Tuning a nanobody against a BolA-like protein

The target was a BolA-like protein: MSMNADDLIAFLQTHFPDAFIQAANQGTKFDVRVVDASFEGKRAVQRQQTVYALVNDKIASGDIHALNIQALTPAEWDVQSQG

The starting binder was a 121-residue nanobody: QVQLVESGGGLVQPGGSLRLSCAASGFSISNYAMTWVRQAPGKGPEWIATIHGESYIRYADSTKGRFTISRDNAKNTLYLQMTSLKPEDTALYYCARLRLGFGFKNEIDYRGPGTQVTVSS

Here is the predicted structure of the unmutated complex.
């Protein structure tokens, strides 16, 4: 049984308890969006490194082969999300 | 199995109020962005409002100030409080769950059958 998007969401939610988290996968290729106030004042590289550090074991194990990250503040998500 | 069921629609006079409910089962609404959409006859779907968590809430300009989205996590139920209703608010209203599609596409993955709201004299 390989990891799926719901597994990744659940894992990341434990580390970002107040965040809005979405994920999608095709096999071991994952897209993840993390919307969290903790990203305020951080540059994109810092935000991505935070998420990568949390999933490093899953990359090493091969559960994740590719990971694309959108790490946003709530204000940035508000602008990006058009209903 | 995921299921969404709307209720609370009906016939109301202009200026009136209605509260729509969306009962969710098979998942926790607290874990997803939830949205209301309406569709009038012969028109495309129109986004109304989205809620995630307690504080992330957005409204379409057409209904801003008149409609309020909310939820009750204990009852796993989403609400839309509508006030100052106008004939142009006549539509089928449905709730939907949003998910991320691969390629960072925002998608509705489940929606209810909807509840009819008719605003007429």
């Amino acid at each position: 049984m390989s990891m799926n998007a719901d597994d990744l969401i659940a894992f990341l939610q434990t580390h970002f308890p107040d965040a809005f988290i979405q994920a999608a996968n095709q096999g071991t290729k994952f897209d993840v969006r993390v919307v969290d106030a903790s990203f305020e004042g951080k540059r994109a590289v810092q935000r991505q490194q935070t998420v990568y550090a949390l999933v490093n074991d899953k990359i090493a194990s091969g559960d994740i082969h590719a990971l694309n990250i959108q790490a946003l503040t709530p204000a940035e998500w508000d602008v990006q999300s058009q209903g | 199995q995921v299921q969404l069921v709307e209720s609370g629609g009906g016939l109301v006079q202009p200026g009136g109020s209605l509260r729509l409910s969306c009962a969710a089962s098979g998942f926790s609404i607290s874990n997803y962005a939830m949205t209301w959409v309406r569709q009038a006859p012969g028109k495309g779907p129109e986004w109304i409002a989205t809620i995630h968590g307690e504080s992330y809430i957005r409204y379409a300009d057409s209904t801003k100030g008149r409609f309020t989205i909310s939820r009750d996590n204990a009852k796993n139920t989403l609400y839309l409080q509508m006030t100052s209703l106008k004939p142009e608010d006549t539509a089928l209203y449905y709730c939907a769950r949003l998910r991320l599609g691969f390629g960072f596409k925002n998608e509705i993955d489940y929606r209810g059958p909807g509840t009819q709201v008719t605003v007429s004299s």

All structures and binding outcomes here were computed, with no affinity measurements behind them. Residues are numbered sequentially along each chain, not by an antibody scheme.

The starting design laid its CDR3 loop against the target's strands. Binder G103 and F104 made backbone hydrogen bonds to target D31, while L100, F102 and F104 packed against the surrounding sheet and N106 hydrogen-bonded to target R33. A33 in CDR1 and H52 in CDR2 met the target's F20 ring. Farther along CDR2, Y56 and R58 reached the target's C-terminal helix.

1. The substitutions A33->W in CDR1, H52->Y in CDR2, and R99->N and N106->L in CDR3 made the modelled interaction far weaker. The mutant had no reliable pose, so its contacts were unknown. Larger rings at binder positions 33 and 52 may have crowded target F20, and leucine could not supply N106's side-chain hydrogen bond to target R33. R99 had only grazed target Q22. The starting design remained the parent sequence.

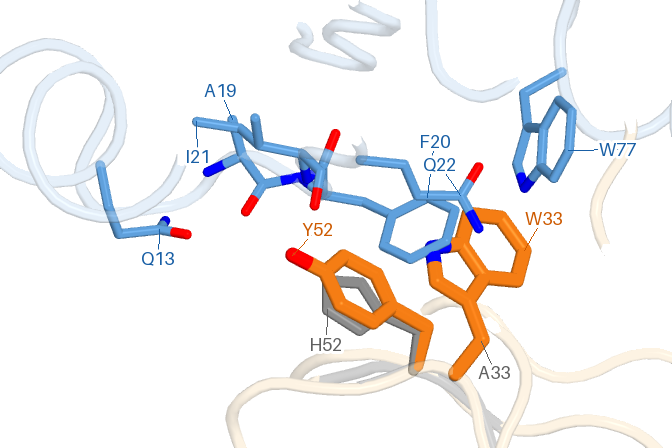
H52->Y and A33->W overlaid on the parent's pose near target F20, Q22 and W77, with old side chains gray, new ones orange and target residues blue. Each close-up shows one of several predicted models, with close polar atoms joined by dashes; only those that persist from model to model count as bonds in the text.

2. With L98->G and F104->L in CDR3, the ranking stayed about level. Position 98 had no lasting target contact either way. L104 kept the backbone hydrogen bond to target D31 and added one to R33, and it still packed against D31 and Q70, though no longer V32 or N68. Leucine seemed an adequate substitute for the ring here, but neither substitution was kept.

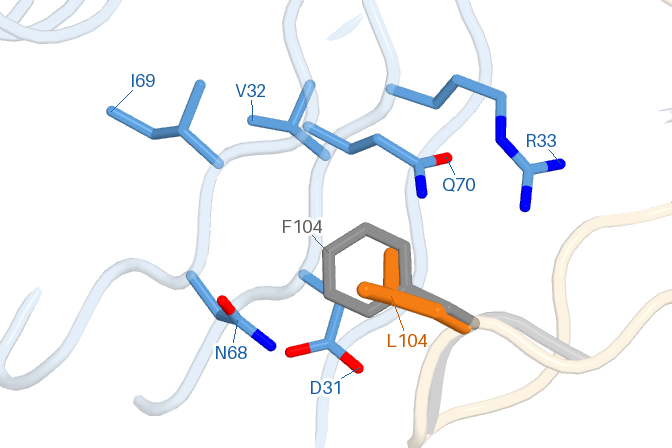
F104->L beside target D31, R33, N68 and Q70.

3. A mutant carrying Y56->D and R58->K in CDR2 was predicted to bind worse. Y56 had rested against target W77 and D78, and both original residues had hydrogen-bonded to target S81. The mutant could not be placed with confidence, but trading an aromatic ring for a negative charge beside the acidic D78 was a plausible cost.

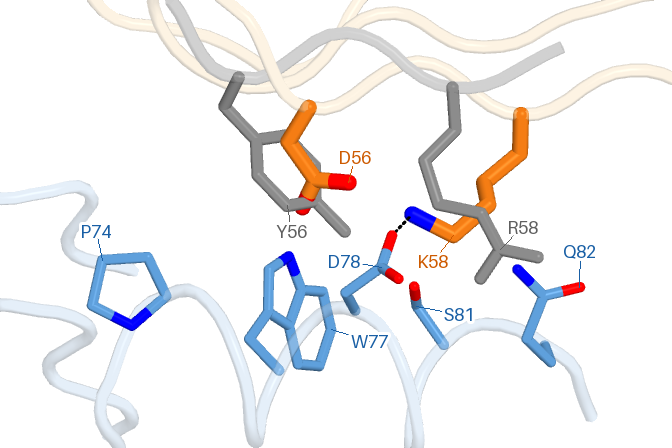
Y56->D and R58->K near target W77, D78 and S81.

4. Combining N31->R and A33->N in CDR1 with G101->I and F102->L in CDR3 made the modelled interaction stronger. Binder R31 now brushed target F20, and N33 packed against that ring as alanine had. I101, like the glycine, only skimmed target A24 and D31. L102 held on to target A24, N25, Q26 and D31 but gave up K29 and F30. Elsewhere, F104 gained a backbone hydrogen bond to target R33, N106 bonded to target Q22, and Y56 reached target P74 while losing its bond to S81. The loops may have settled more comfortably, though no single substitution could be credited. This mutant became the parent sequence.

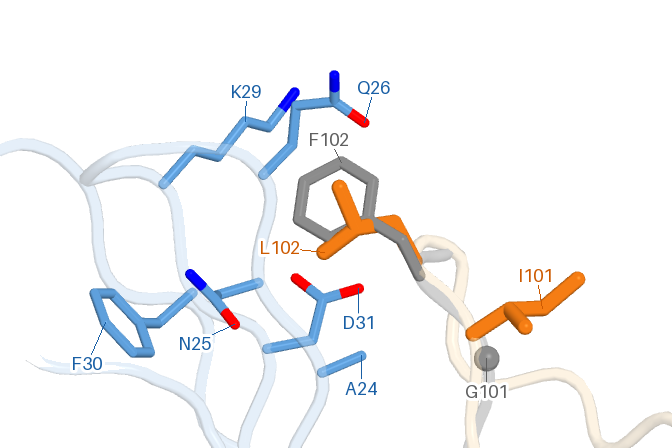
F102->L and G101->I beside target A24, N25, Q26 and D31.

5. F104->Y in CDR3 left predicted binding about the same. Tyrosine preserved the packing against target D31, V32, R33, N68 and Q70, though not I69. It hydrogen-bonded to the backbone of target V32 and N68, while the bond to R33 disappeared. The site apparently accommodated a hydroxyl without net benefit, and F104 stayed.

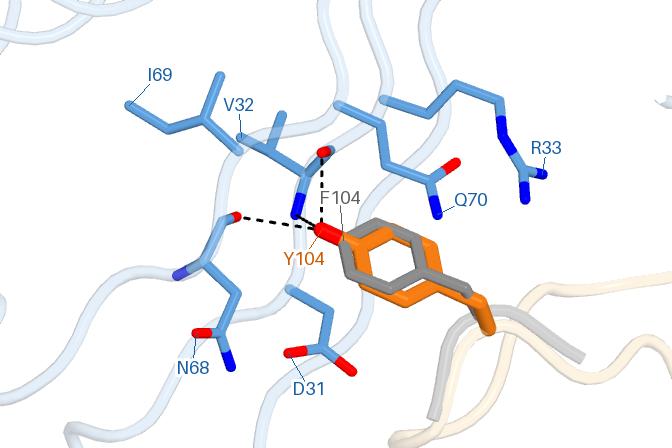
F104->Y among target V32, R33, N68 and Q70.

6. The CDR3 substitution N106->V ranked about level with the parent sequence. Asparagine had hydrogen-bonded to target Q22, which valine hardly reached. That bond seemed to be worth little, as often happens when water can satisfy the same groups. Valine was not carried forward.

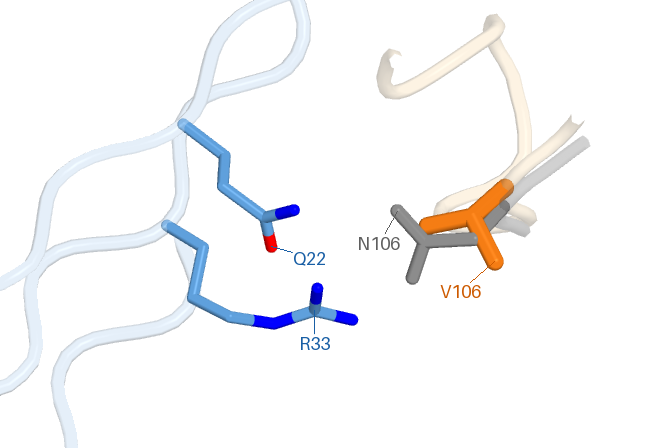
N106->V near target Q22 and R33.

7. After R58->N in CDR2, the modelled interaction was essentially unchanged. Both side chains lay against target Q82 at the end of the helix, suggesting that arginine's length and charge were dispensable in this setting. The parent sequence kept R58.

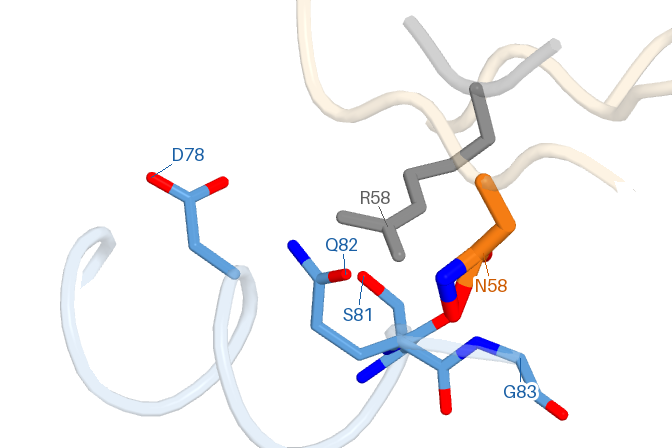
R58->N beside target D78, S81 and Q82.

8. Pairing L102->T with G103->Y in CDR3 sent the ranking far lower. L102 had covered target A24, N25, Q26 and D31, and the backbone of G103 had bonded to target D31. No dependable pose emerged. A bulky ring in place of glycine may have pushed the loop off the strand, while threonine offered less nonpolar surface, but the two effects could not be separated.

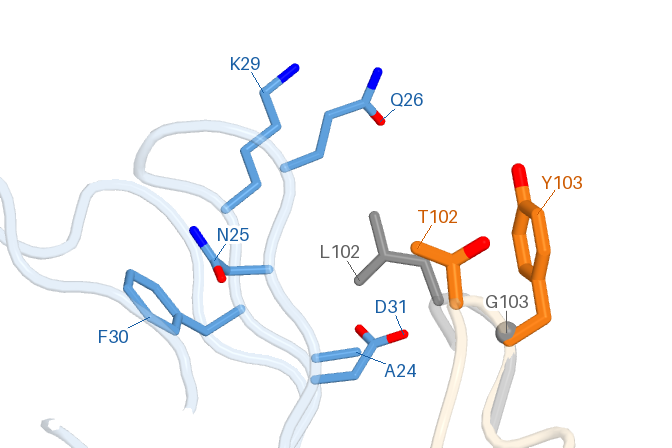
L102->T and G103->Y near target A24, Q26 and D31.

9. The F104->Q mutant in CDR3 was predicted to bind far worse. Phenylalanine had spanned neighbouring target strands, covering D31 to R33 and N68 to Q70, and the mutant had no trustworthy pose. As the only substitution, this one pinned the loss on position 104. A flexible, polar amide probably could not replace the nonpolar packing that phenylalanine, tyrosine and leucine had all offered.

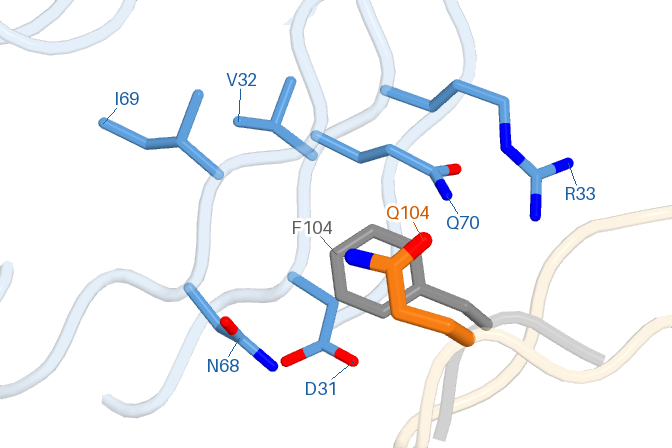
F104->Q among target D31, V32, R33, N68, I69 and Q70.

10. Together, Y32->I in CDR1, G53->Y and Y56->W in CDR2, and L100->G in CDR3 greatly weakened the modelled interaction. Y32 had been in faint contact with target D6, and G53 with target F20. Y56 had packed against target P74 and W77, and L100 against target Q22, A23 and A24. With the new pose uncertain, crowding in CDR2 and loss of the leucine side chain were both possible causes.

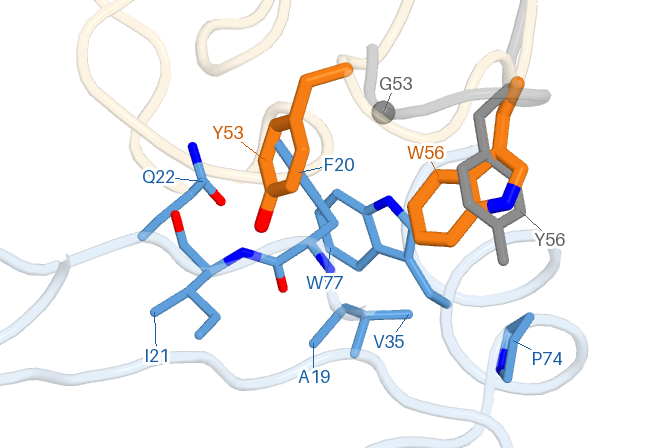
Y56->W and G53->Y overlaid on the parent's pose near target F20, V35, P74 and W77.

11. Y56->L in CDR2 made little difference to the ranking. Leucine still met target W77 but lost P74, and binder H52 came away from target F20. A nonpolar contact with W77 appeared sufficient, with or without an aromatic ring. Y56 was retained.

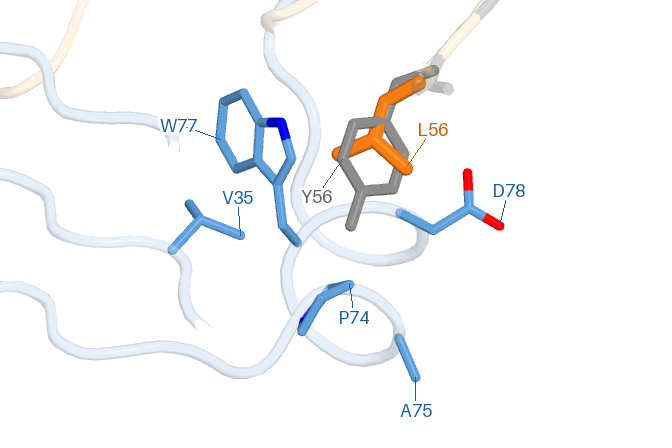
Y56->L beside target P74, W77 and D78.

12. With I101->T and F104->I in CDR3, the mutant ranked far lower. Its contacts could not be assigned reliably. I101 had only grazed target A24 and D31, so suspicion fell on the loss of F104's broad contact with the sheet. Leucine had been tolerated there in an earlier background, so isoleucine's branching near the backbone may have fitted poorly, although I101->T could also have contributed.

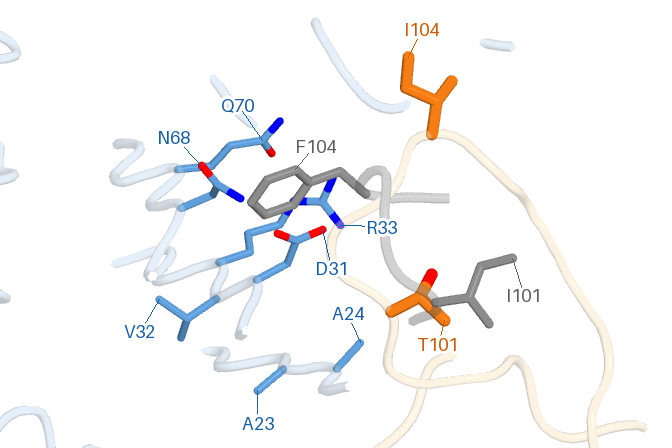
F104->I and I101->T overlaid on the parent's pose near target A24, D31, R33 and Q70.

13. For L102->Y in CDR3, predicted binding held steady. Tyrosine reached target K29 and F30, as the original phenylalanine had, but let go of A24. Binder F104 shifted its backbone hydrogen bond from target R33 to D31 and lost touch with I69. The gains and losses seemed to cancel, and L102 remained.

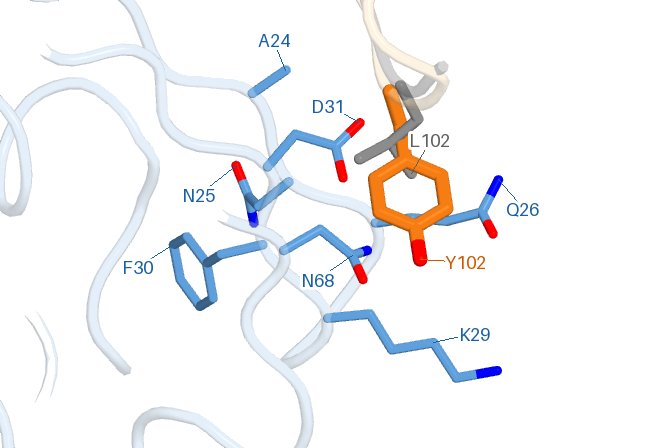
L102->Y beside target N25, Q26, K29, F30 and D31.

14. Introducing Y56->K in CDR2 and L100->H in CDR3 left the modelled interaction much weaker. The old residues had packed against target P74 and W77 and against target Q22 to A24, respectively, and the mutant found no convincing pose. More polar side chains may have undermined both patches, though either substitution could have dominated.

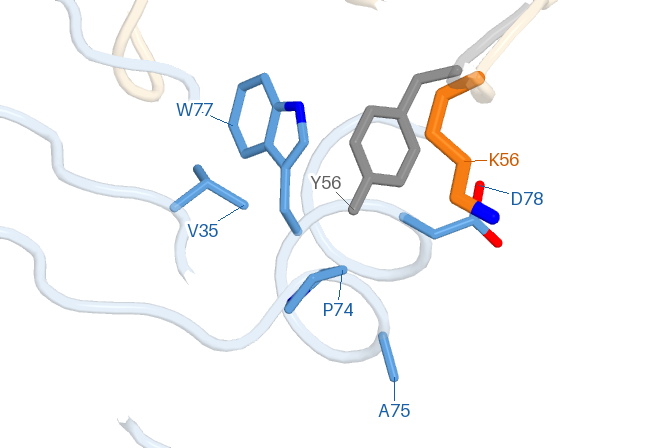
Y56->K overlaid on the parent's pose near target P74, W77 and D78.

15. The N106->E mutant in CDR3 was predicted to bind better. Glutamate kept the hydrogen bond to target Q22. Binder H52 moved from target F20 to S81, and F104 lost its backbone bond to target R33. These contacts did not clearly explain the gain. The negative charge may have suited the nearby R33, although no salt bridge appeared in this model. E106 joined the parent sequence.

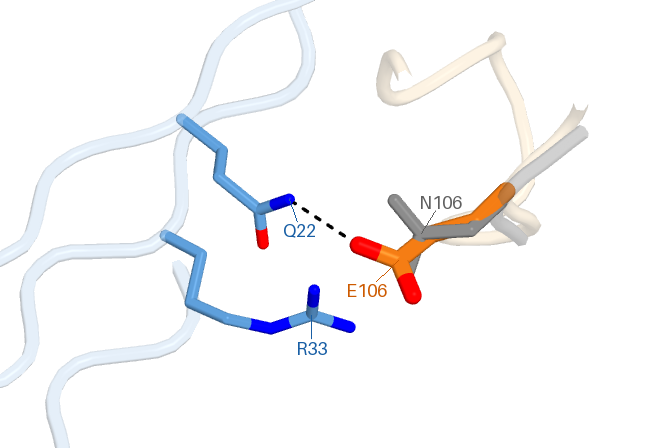
N106->E near target Q22 and R33.

16. With S30->N in CDR1 and E54->L in CDR2, the mutant ranked far higher. Neither original residue had held a steady target contact. N30 only brushed target F20, but L54 packed against target F20, V35 and P74, a nonpolar patch better suited to leucine than to a carboxylate. Binder G53 also gained a backbone hydrogen bond to target W77, and E106 formed a salt bridge with target R33. Covering the patch was the likeliest explanation, though L54 was not tested alone. Both substitutions were kept.

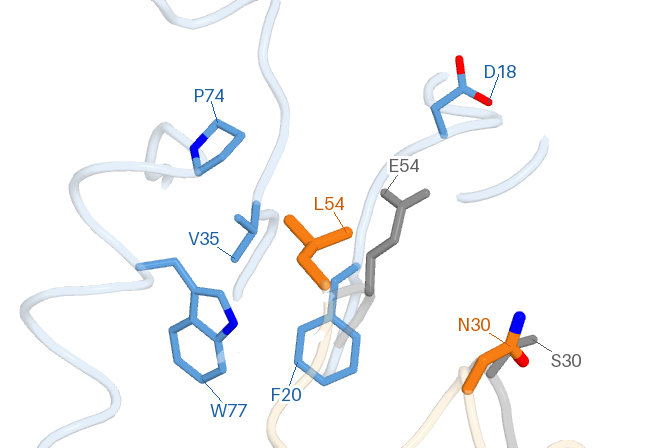
E54->L and S30->N near target F20, V35, P74 and W77.

Mutant 16 was the best design overall and was predicted to bind far better than the start. It carried S30->N, N31->R, A33->N, E54->L, G101->I, F102->L and N106->E, and its interface was modelled with confidence.

Its sequence was: QVQLVESGGGLVQPGGSLRLSCAASGFSINRYNMTWVRQAPGKGPEWIATIHGLSYIRYADSTKGRFTISRDNAKNTLYLQMTSLKPEDTALYYCARLRLILGFKEEIDYRGPGTQVTVSS

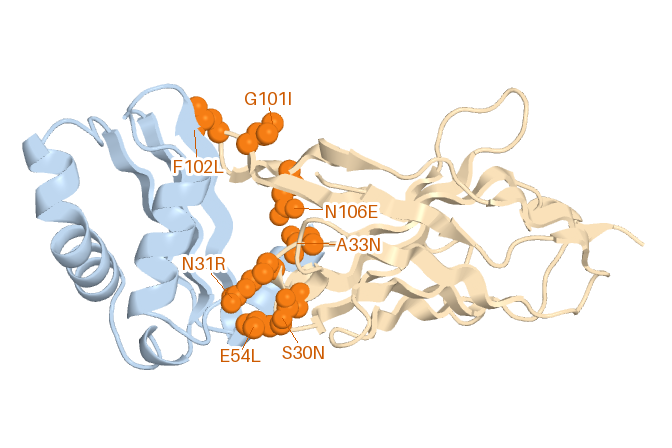
The whole final complex, with the target pale blue, the binder pale orange and side chains that differ from the start as orange spheres.

Against this target, the predictions favored a CDR3 lying close along the strands, with L100 over target Q22 to A24, leucine or an aromatic residue at binder position 102, and G103 bonding through its backbone to target D31. Binder position 104 suited phenylalanine or tyrosine, with leucine tolerated in one pairing. Glutamate was preferred at 106, facing target Q22 and R33. In CDR2, the favored design put leucine at 54 against target F20, V35 and P74, while either tyrosine or leucine served at 56 against target W77.

The clearest thing to avoid, by these predictions, was glutamine at binder position 104. Isoleucine there, a charge at 56, loss of L100, and large rings at 33, 53 or 103 also looked risky, although each was tried only alongside other substitutions. Overall, the predictions favored well-fitting nonpolar side chains on both the sheet and the F20 patch, with an acidic partner for target R33.